Editing a minibinder against a Nonomuraea 2OG-Fe(II) oxygenase

The target is a 2OG-Fe(II) oxygenase from Nonomuraea.

Target sequence: MNDISALLYRGRPQWVTDELLAGLVSESQALRPQAQVGERQFYRRGGDAAAAVAFSAELRGLVEQHVKPAAPTHFCDYLYYDREGDGIDPHVDTEEFPLNVLMMLVHEGEERSSNLVLFPSGGPETATPVPLRPGELVLFRANEIIHARSRLAAGERVHLLTFGFRRAAA

Starting binder: SLFEFDELSLIVFRFLAVVAEAFRSLKEDDEKAEEFRKYIEKKLKEMKEAYKAGDEKRMEEVLKEFEEGWERFKKENPESLKQ

This is the structural model for those sequences.
């Protein structure tokens, strides 16, 4: 697996135990019927399990290993890609969420071909897929790195949990 | 390439590259930088609307306006930029 310099972190921290992951997956599935319809995705604010991770010392500590000081924000959403062709086009995030933590929860499918894709130098030829397994997460500067999710194949499903972080005042 | 991009998408990429440069360059906790971030959000909405409409001429106008605005901001407000 290549080291992608555009990411500040990629991996599965020790504190993302199988039990924690299972709890997040269970919460995301329980909340799926309440998800709002987006453009080629569905989304729902995280519940108590997601919030506990969002405001945990463990997650903040991970972020602060790379960008200090940092603070969690109110942005904590489950993202559901459930249909063939679901995904999100290349974009940057726009506001007070310059730091994004993205955790893979569920990736089902025969090929599992959909990925987070980064465009570090800003052109389409720089497309760099970032495969993640359930329990793995990435940290990146989402307002500075063009990124997307490539489209789902038939029978593929991808469920994620994202957390927005901001720089805190020095 | 993991994506097939048409000519309109290439304009979007050029625009996003300048937006990313601007976000990277602007100081945090700075009043003029914050005003420019709001301008960026306005231009992002305009580009999205033009792209959905397939309006290439409008997309090029938005890109040009933003590039010129960013260059002027950098020239007039160097104190609002990170080093």
């Amino acid at each position: 697996m290549n080291d992608i310099s555009a990411l500040l972190y990629r991996g599965r921290p020790q504190w993302v135990t199988d039990e924690l992951l299972a709890g997040l997956v269970s919460e995301s599935q329980a909340l799926r019927p309440q998800a709002q319809v987006g453009e080629r995705q569905f989304y729902r604010r995280g519940g108590d399990a997601a919030a506990a991770v969002a405001f945990s010392a463990e997650l903040r500590g991970l972020v602060e290993q790379h960008v200090k000081p940092a603070a969690p924000t109110h942005f904590c959403d489950y993202l559901y890609y459930d249909r063939e062709g679901d995904g999100i086009d290349p974009h940057v995030d726009t506001e007070e969420f310059p730091l994004n933590v993205l955790m893979m929860l569920v990736h089902e499918g025969e090929e599992r071909s959909s990925n987070l894709v980064l465009f570090p130098s800003g052109g389409p030829e720089t497309a760099t897929p970032v495969p993640l397994r359930p329990g793995e997460l990435v940290l990146f500067r989402a307002n500075e790195i063009i990124h997307a999710r490539s489209r789902l194949a038939a029978g593929e499903r991808v469920h994620l949990l994202t957390f927005g972080f901001r720089r805190a005042a020095a | 390439s993991l994506f097939e991009f048409d000519e309109l998408s290439l304009i979007v990429f050029r625009f996003l590259a300048v937006v990313a440069e601007a976000f990277r360059s602007l100081k945090e906790d700075d009043e003029k930088a914050e005003e420019f971030r709001k301008y960026i959000e306005k231009k992002l909405k305009e580009m999205k609307e033009a792209y959905k409409a397939g309006d290439e001429k409008r997309m090029e106008e938005v890109l040009k306006e933003f590039e010129e605005g960013w260059e002027r901001f950098k020239k007039e407000n160097p104190e609002s930029l990170k080093q």

All structures and binding effects here are computed predictions, not measurements.

Round 1 changes the binder's phenylalanine 13 to isoleucine and phenylalanine 23 to tyrosine, both in its first helix. Phe13 lies against the target's Pro90, Phe119, Gly123, Pro124 and Ile146, and Phe23 against Asn143. The variant underperforms badly in silico. Tyr23 adds the target's Glu95, but Ile13 loses Ile146, and a salt bridge from binder Glu28 to target Arg167 disappears. Isoleucine may fill this hydrophobic patch poorly, though either edit could be responsible.

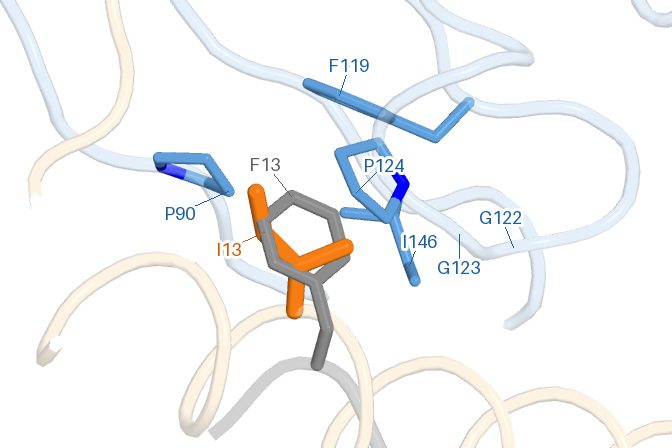
Phenylalanine 13 to isoleucine, with the old side chain gray, the new one orange, and target residues including Phe119, Pro124 and Ile146 blue. In every panel, a dashed line is a polar contact in that particular model; the description keeps to bonds found in a majority of the models.

Round 2 tries phenylalanine 13 to leucine on that same patch, with leucine 44 to methionine in the second helix, where Leu44 has no lasting target contact. The modelled interface improves, and this becomes the parent. Leu13 keeps the target's Ile146 and trades Pro90 for Gly122, while binder Phe3 picks up Pro90 and Ala148. Met44 reaches the target's Val92, plausibly through its longer, flexible side chain.

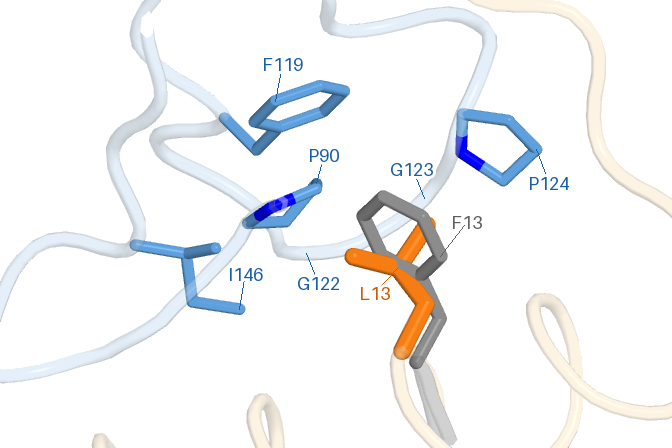
Phenylalanine 13 to leucine, with the target's Phe119, Gly122 and Ile146.

Round 3 pairs leucine 2 to lysine with leucine 16 to isoleucine. Leu2, in the N-terminal loop, touches the target's Val117, and helical Leu16 rests on Pro90, His91 and Ile146. The pair is predicted to be severely damaging. No reliable binding pose emerges, so I can only infer that a charge or a changed branch point disturbs nonpolar packing.

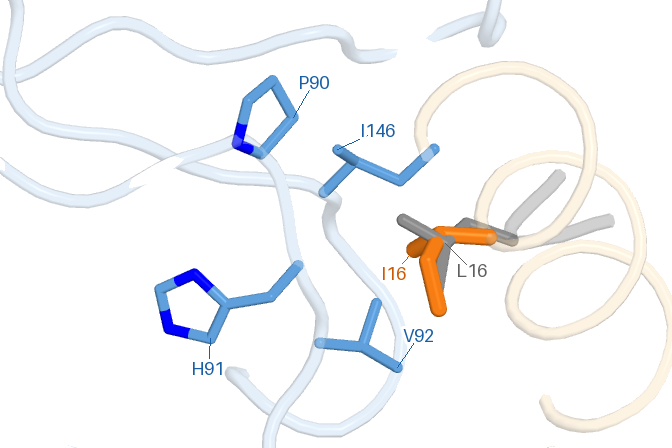
Leucine 16 to isoleucine, near the target's Pro90, His91 and Ile146.

Round 4 makes phenylalanine 3 to tyrosine and methionine 44 to leucine. Phe3 sits among the target's Pro90, Val117, Phe119, Ala148 and Ser150, and Met44 touches Val92. The modelled interface deteriorates. Tyr3 gives up Pro90 and Ala148, and Leu44 lets go of Val92, so thinner hydrophobic packing at either site could explain it.

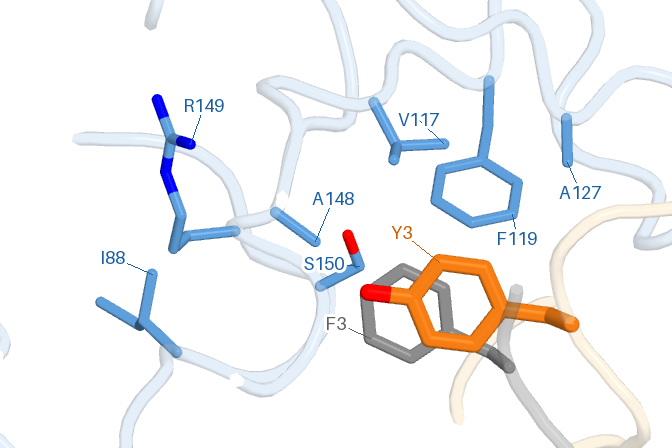
Phenylalanine 3 to tyrosine, with the target's Val117, Phe119 and Ser150.

Round 5 combines phenylalanine 3 to leucine, in that same site, with arginine 24 to valine. Arg24 lies along the target's Glu144 and hydrogen bonds to its backbone. Together they are predicted to destabilize the complex greatly, and the model cannot place the binder with confidence. Leucine offers less surface than the ring, and valine's side chain cannot donate that hydrogen bond; either loss may matter.

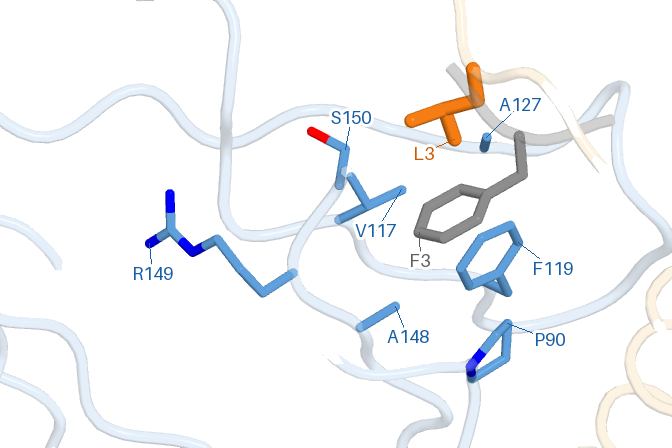
Phenylalanine 3 to leucine, among the target's Pro90, Val117 and Phe119.

Round 6 stays in the first helix with leucine 10 to isoleucine and alanine 17 to serine. Leu10 covers the target's Pro124, while Ala17 only grazes Gly122 and Ile146. This variant underperforms the parent in silico. Ile10 hardly reaches Pro124, Ser17 gains just a faint brush with Ser121, and binder Leu13 shifts from Gly122 and Gly123 toward Pro90. The helix probably sits less snugly on this target loop.

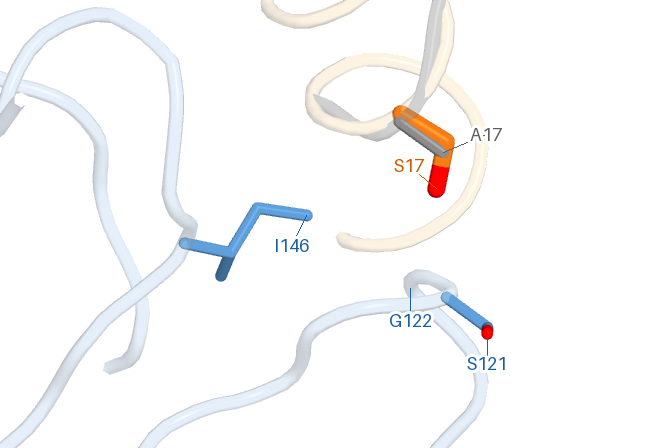
Alanine 17 to serine, beside the target's Ser121, Gly122 and Ile146.

Round 7 makes leucine 13 to phenylalanine and glutamate 41 to glutamine. Leu13 spans the target's Phe119, Gly122 through Pro124 and Ile146, while Glu41, in the second helix, skims Thr94 and Glu95. The edits are predicted to be tolerated, with no clear gain, so the parent stays. Phe13 takes Pro90 back from binder Phe3, and Gln41 hydrogen bonds to the backbone of target Thr94. Position 13 seems to accept either residue, although Gln41 could mask a cost.

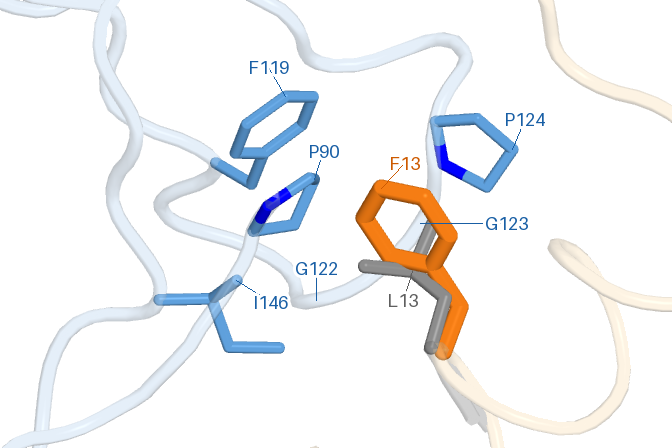
Leucine 13 to phenylalanine, with the target's Pro90, Phe119 and Pro124.

Round 8 tests phenylalanine 5 to tyrosine and glutamate 28 to glutamine, both in loops. Phe5 contacts the target's Pro90, Phe119 and Pro124, and Glu28 pairs with Arg167. The combination is predicted to be damaging. Tyr5 loses Pro90, and neutral Gln28 forfeits the salt bridge. A hydroxyl may suit this nonpolar patch poorly, but the lost charge is another candidate.

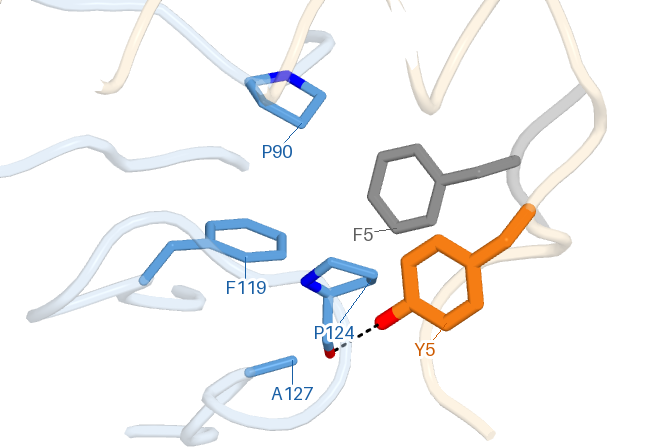
Phenylalanine 5 to tyrosine, near the target's Pro90, Phe119 and Pro124.

Round 9 brings phenylalanine 3 to alanine and leucine 16 to valine. The old residues share the target's Pro90, with Phe3 also on Phe119 and Leu16 on His91 and Ile146. The modelled interface deteriorates sharply, leaving no trustworthy pose. Shrinking both side chains presumably leaves gaps around Pro90.

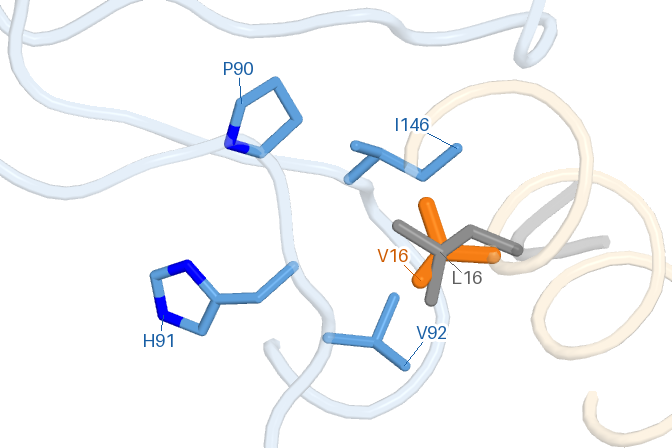
Leucine 16 to valine, with the target's Pro90, His91 and Ile146.

Round 10 joins phenylalanine 3 to tyrosine with leucine 13 to lysine. Both old residues lean on the target's Phe119. In silico the variant underperforms by a wide margin, with no dependable placement. Tyr3 still allowed a pose in round 4, so I suspect the cost of burying lysine's charge.

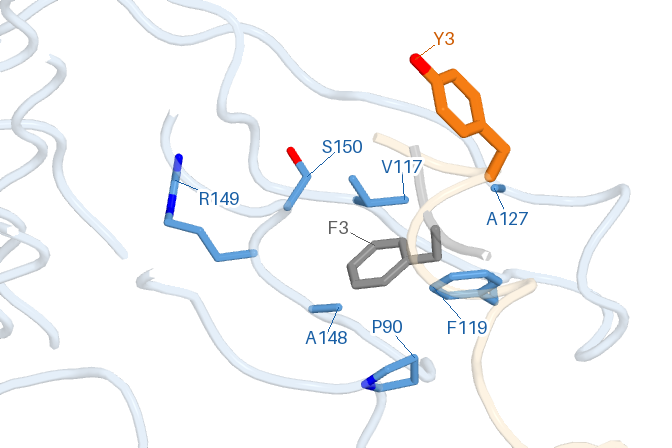
Phenylalanine 3 to tyrosine, laid onto the parent's pose near the target's Val117, Phe119 and Ala148.

Round 11 makes phenylalanine 3 to tryptophan and phenylalanine 23 to asparagine. Phe3 occupies the site between the target's Pro90, Phe119 and Ala148, and Phe23 rests on Asn143. The pair is predicted to be advantageous and becomes the parent. Trp3 extends to the target's Asp89 and Arg149, Asn23 hydrogen bonds to the Asn143 backbone, and binder Leu2 gains Ala127 and Thr128. The broader ring and the polar match may both help, apparently outweighing the loss of Glu28's salt bridge.

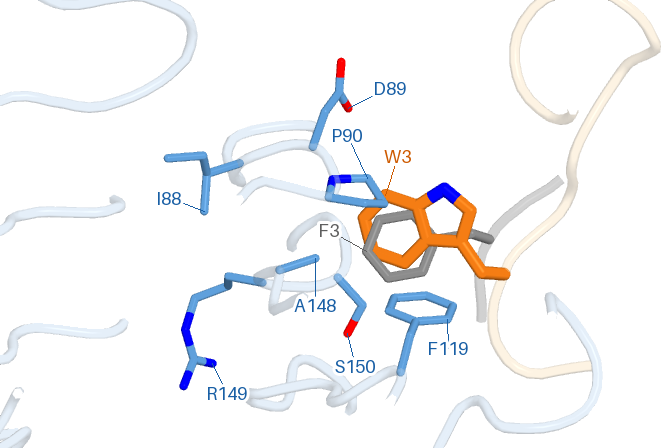
Phenylalanine 3 to tryptophan, with the target's Asp89, Pro90, Phe119 and Arg149.

Round 12 tries tryptophan 3 to isoleucine and leucine 10 to arginine, replacing that broad ring and the residue covering the target's Pro124. These edits are predicted to destabilize the complex substantially. Ile3 holds no stable contact, Arg10 scarcely meets Pro124, and binder Leu2 slips off Thr128 and Pro129. The N-terminal loop seems to need a large aromatic anchor, though Arg10 may share the blame.

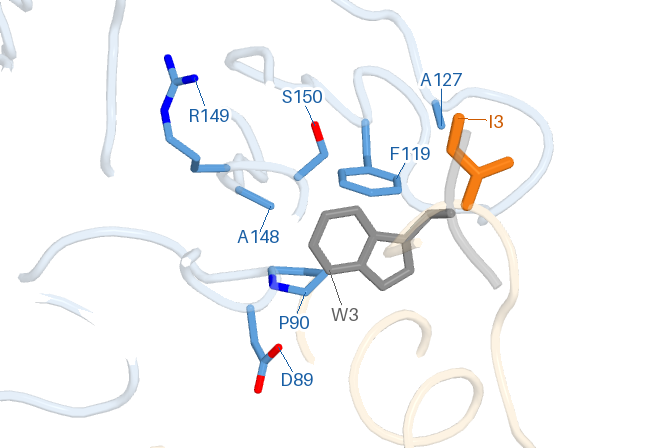
Tryptophan 3 to isoleucine, near the target's Pro90, Phe119 and Ala148.

Round 13 pairs valine 19 to tyrosine with glutamate 28 to arginine. Val19, in the first helix, lightly touches the target's Val92, and Glu28 now only brushes Arg167. The prediction is heavily damaging, with no convincing pose. Tyrosine may be too bulky here, or Arg28 may repel Arg167.

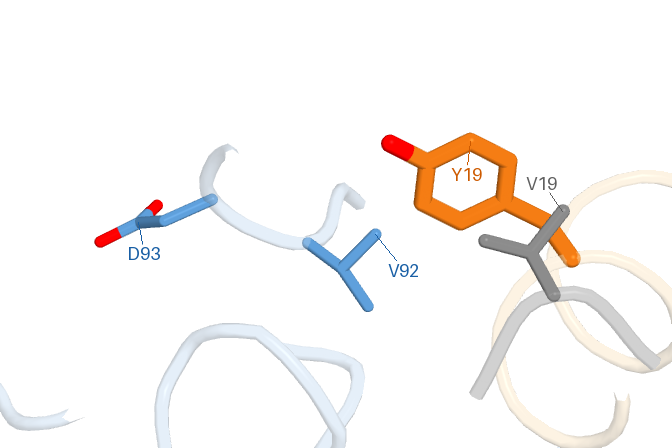
Valine 19 to tyrosine, beside the target's Val92 and Asp93.

Round 14 combines leucine 10 to isoleucine with alanine 20 to asparagine. Leu10 sits on the target's Pro124, and Ala20 against Glu144. The variant falls far short of the parent in silico, and its placement is uncertain. Ile10 allowed a pose in round 6, which suggests that asparagine crowds a space suited to alanine.

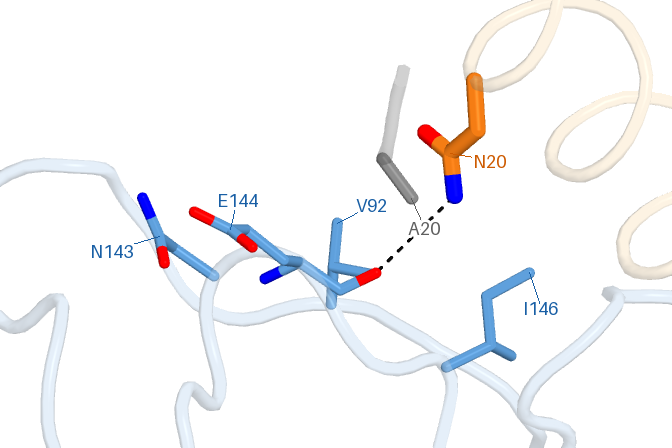
Alanine 20 to asparagine, near the target's Asn143, Glu144 and Ile146.

Round 15 makes leucine 13 to methionine and leucine 16 to lysine. These helix neighbors share the target's Ile146, with Leu13 also on Phe119 and Leu16 on Pro90 and His91. The modelled interface deteriorates drastically, and no credible pose remains. Methionine stays hydrophobic, so the charge at 16 is the likelier culprit.

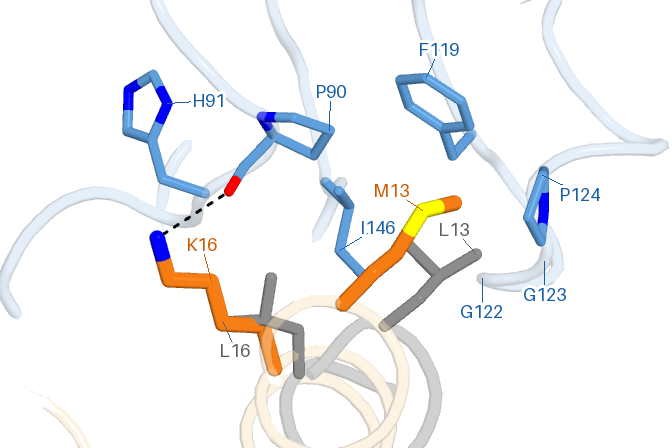
Leucine 13 to methionine and leucine 16 to lysine, with the target's Pro90, His91, Phe119 and Ile146.

Round 16 changes glutamate 34 to arginine and asparagine 77 to histidine. Glu34, in the second helix, lies near the target's similarly charged Glu95, while Asn77, in a loop, has no regular target contact. The variant outperforms the parent in silico and replaces it. Neither new residue holds a steady contact, but binder Glu28 regains its salt bridge to Arg167 and Met44 settles on Val92. Relief of repulsion is a plausible reason; the contacts explain no role for His77.

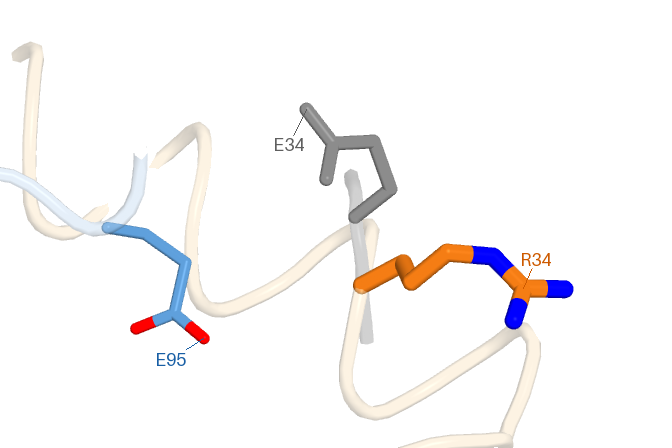
Glutamate 34 to arginine, near the target's Glu95.

That design is the overall best and far outperforms the start in silico, with a confidently modelled interface. It carries Trp3, Leu13, Asn23, Arg34, Met44 and His77.

Final binder: SLWEFDELSLIVLRFLAVVAEANRSLKEDDEKAREFRKYIEKKMKEMKEAYKAGDEKRMEEVLKEFEEGWERFKKEHPESLKQ

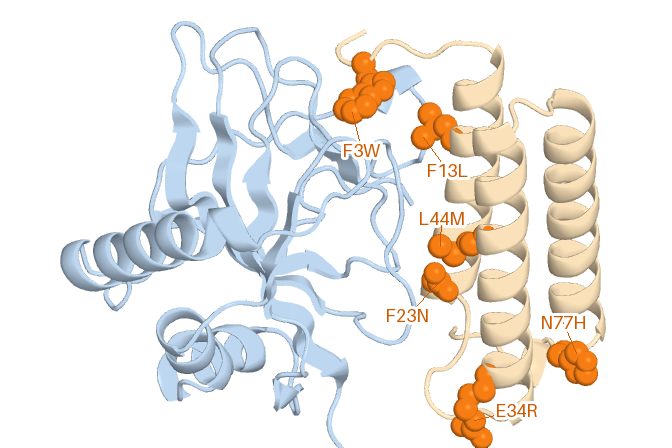
The final complex, with the target pale blue, the binder pale orange and side chains that differ from the start as orange spheres.

The predictions favor hydrophobic coverage of the target's Pro90, Phe119, Pro124 and Ile146, with the caveat that every edit was tested in a pair. On the binder, that means a large aromatic at 3, preferably tryptophan, phenylalanine at 5, leucine at 2, 10 and 16, and leucine or phenylalanine at 13. Position 20 appears best kept small, and methionine at 44 can reach the target's Val92.

Around this core, the predictions favor polar partners: binder Asn23 and Arg24 for the backbones of target Asn143 and Glu144, and binder Glu28, Arg37 and Lys52 for salt bridges to target Arg167, Glu95 and Glu39, respectively. They argue against charges in the hydrophobic core, isoleucine or valine in place of its leucines, a smaller residue at 3, tyrosine at 3, 5 or 19, and like charges facing the target's Glu95 or Arg167.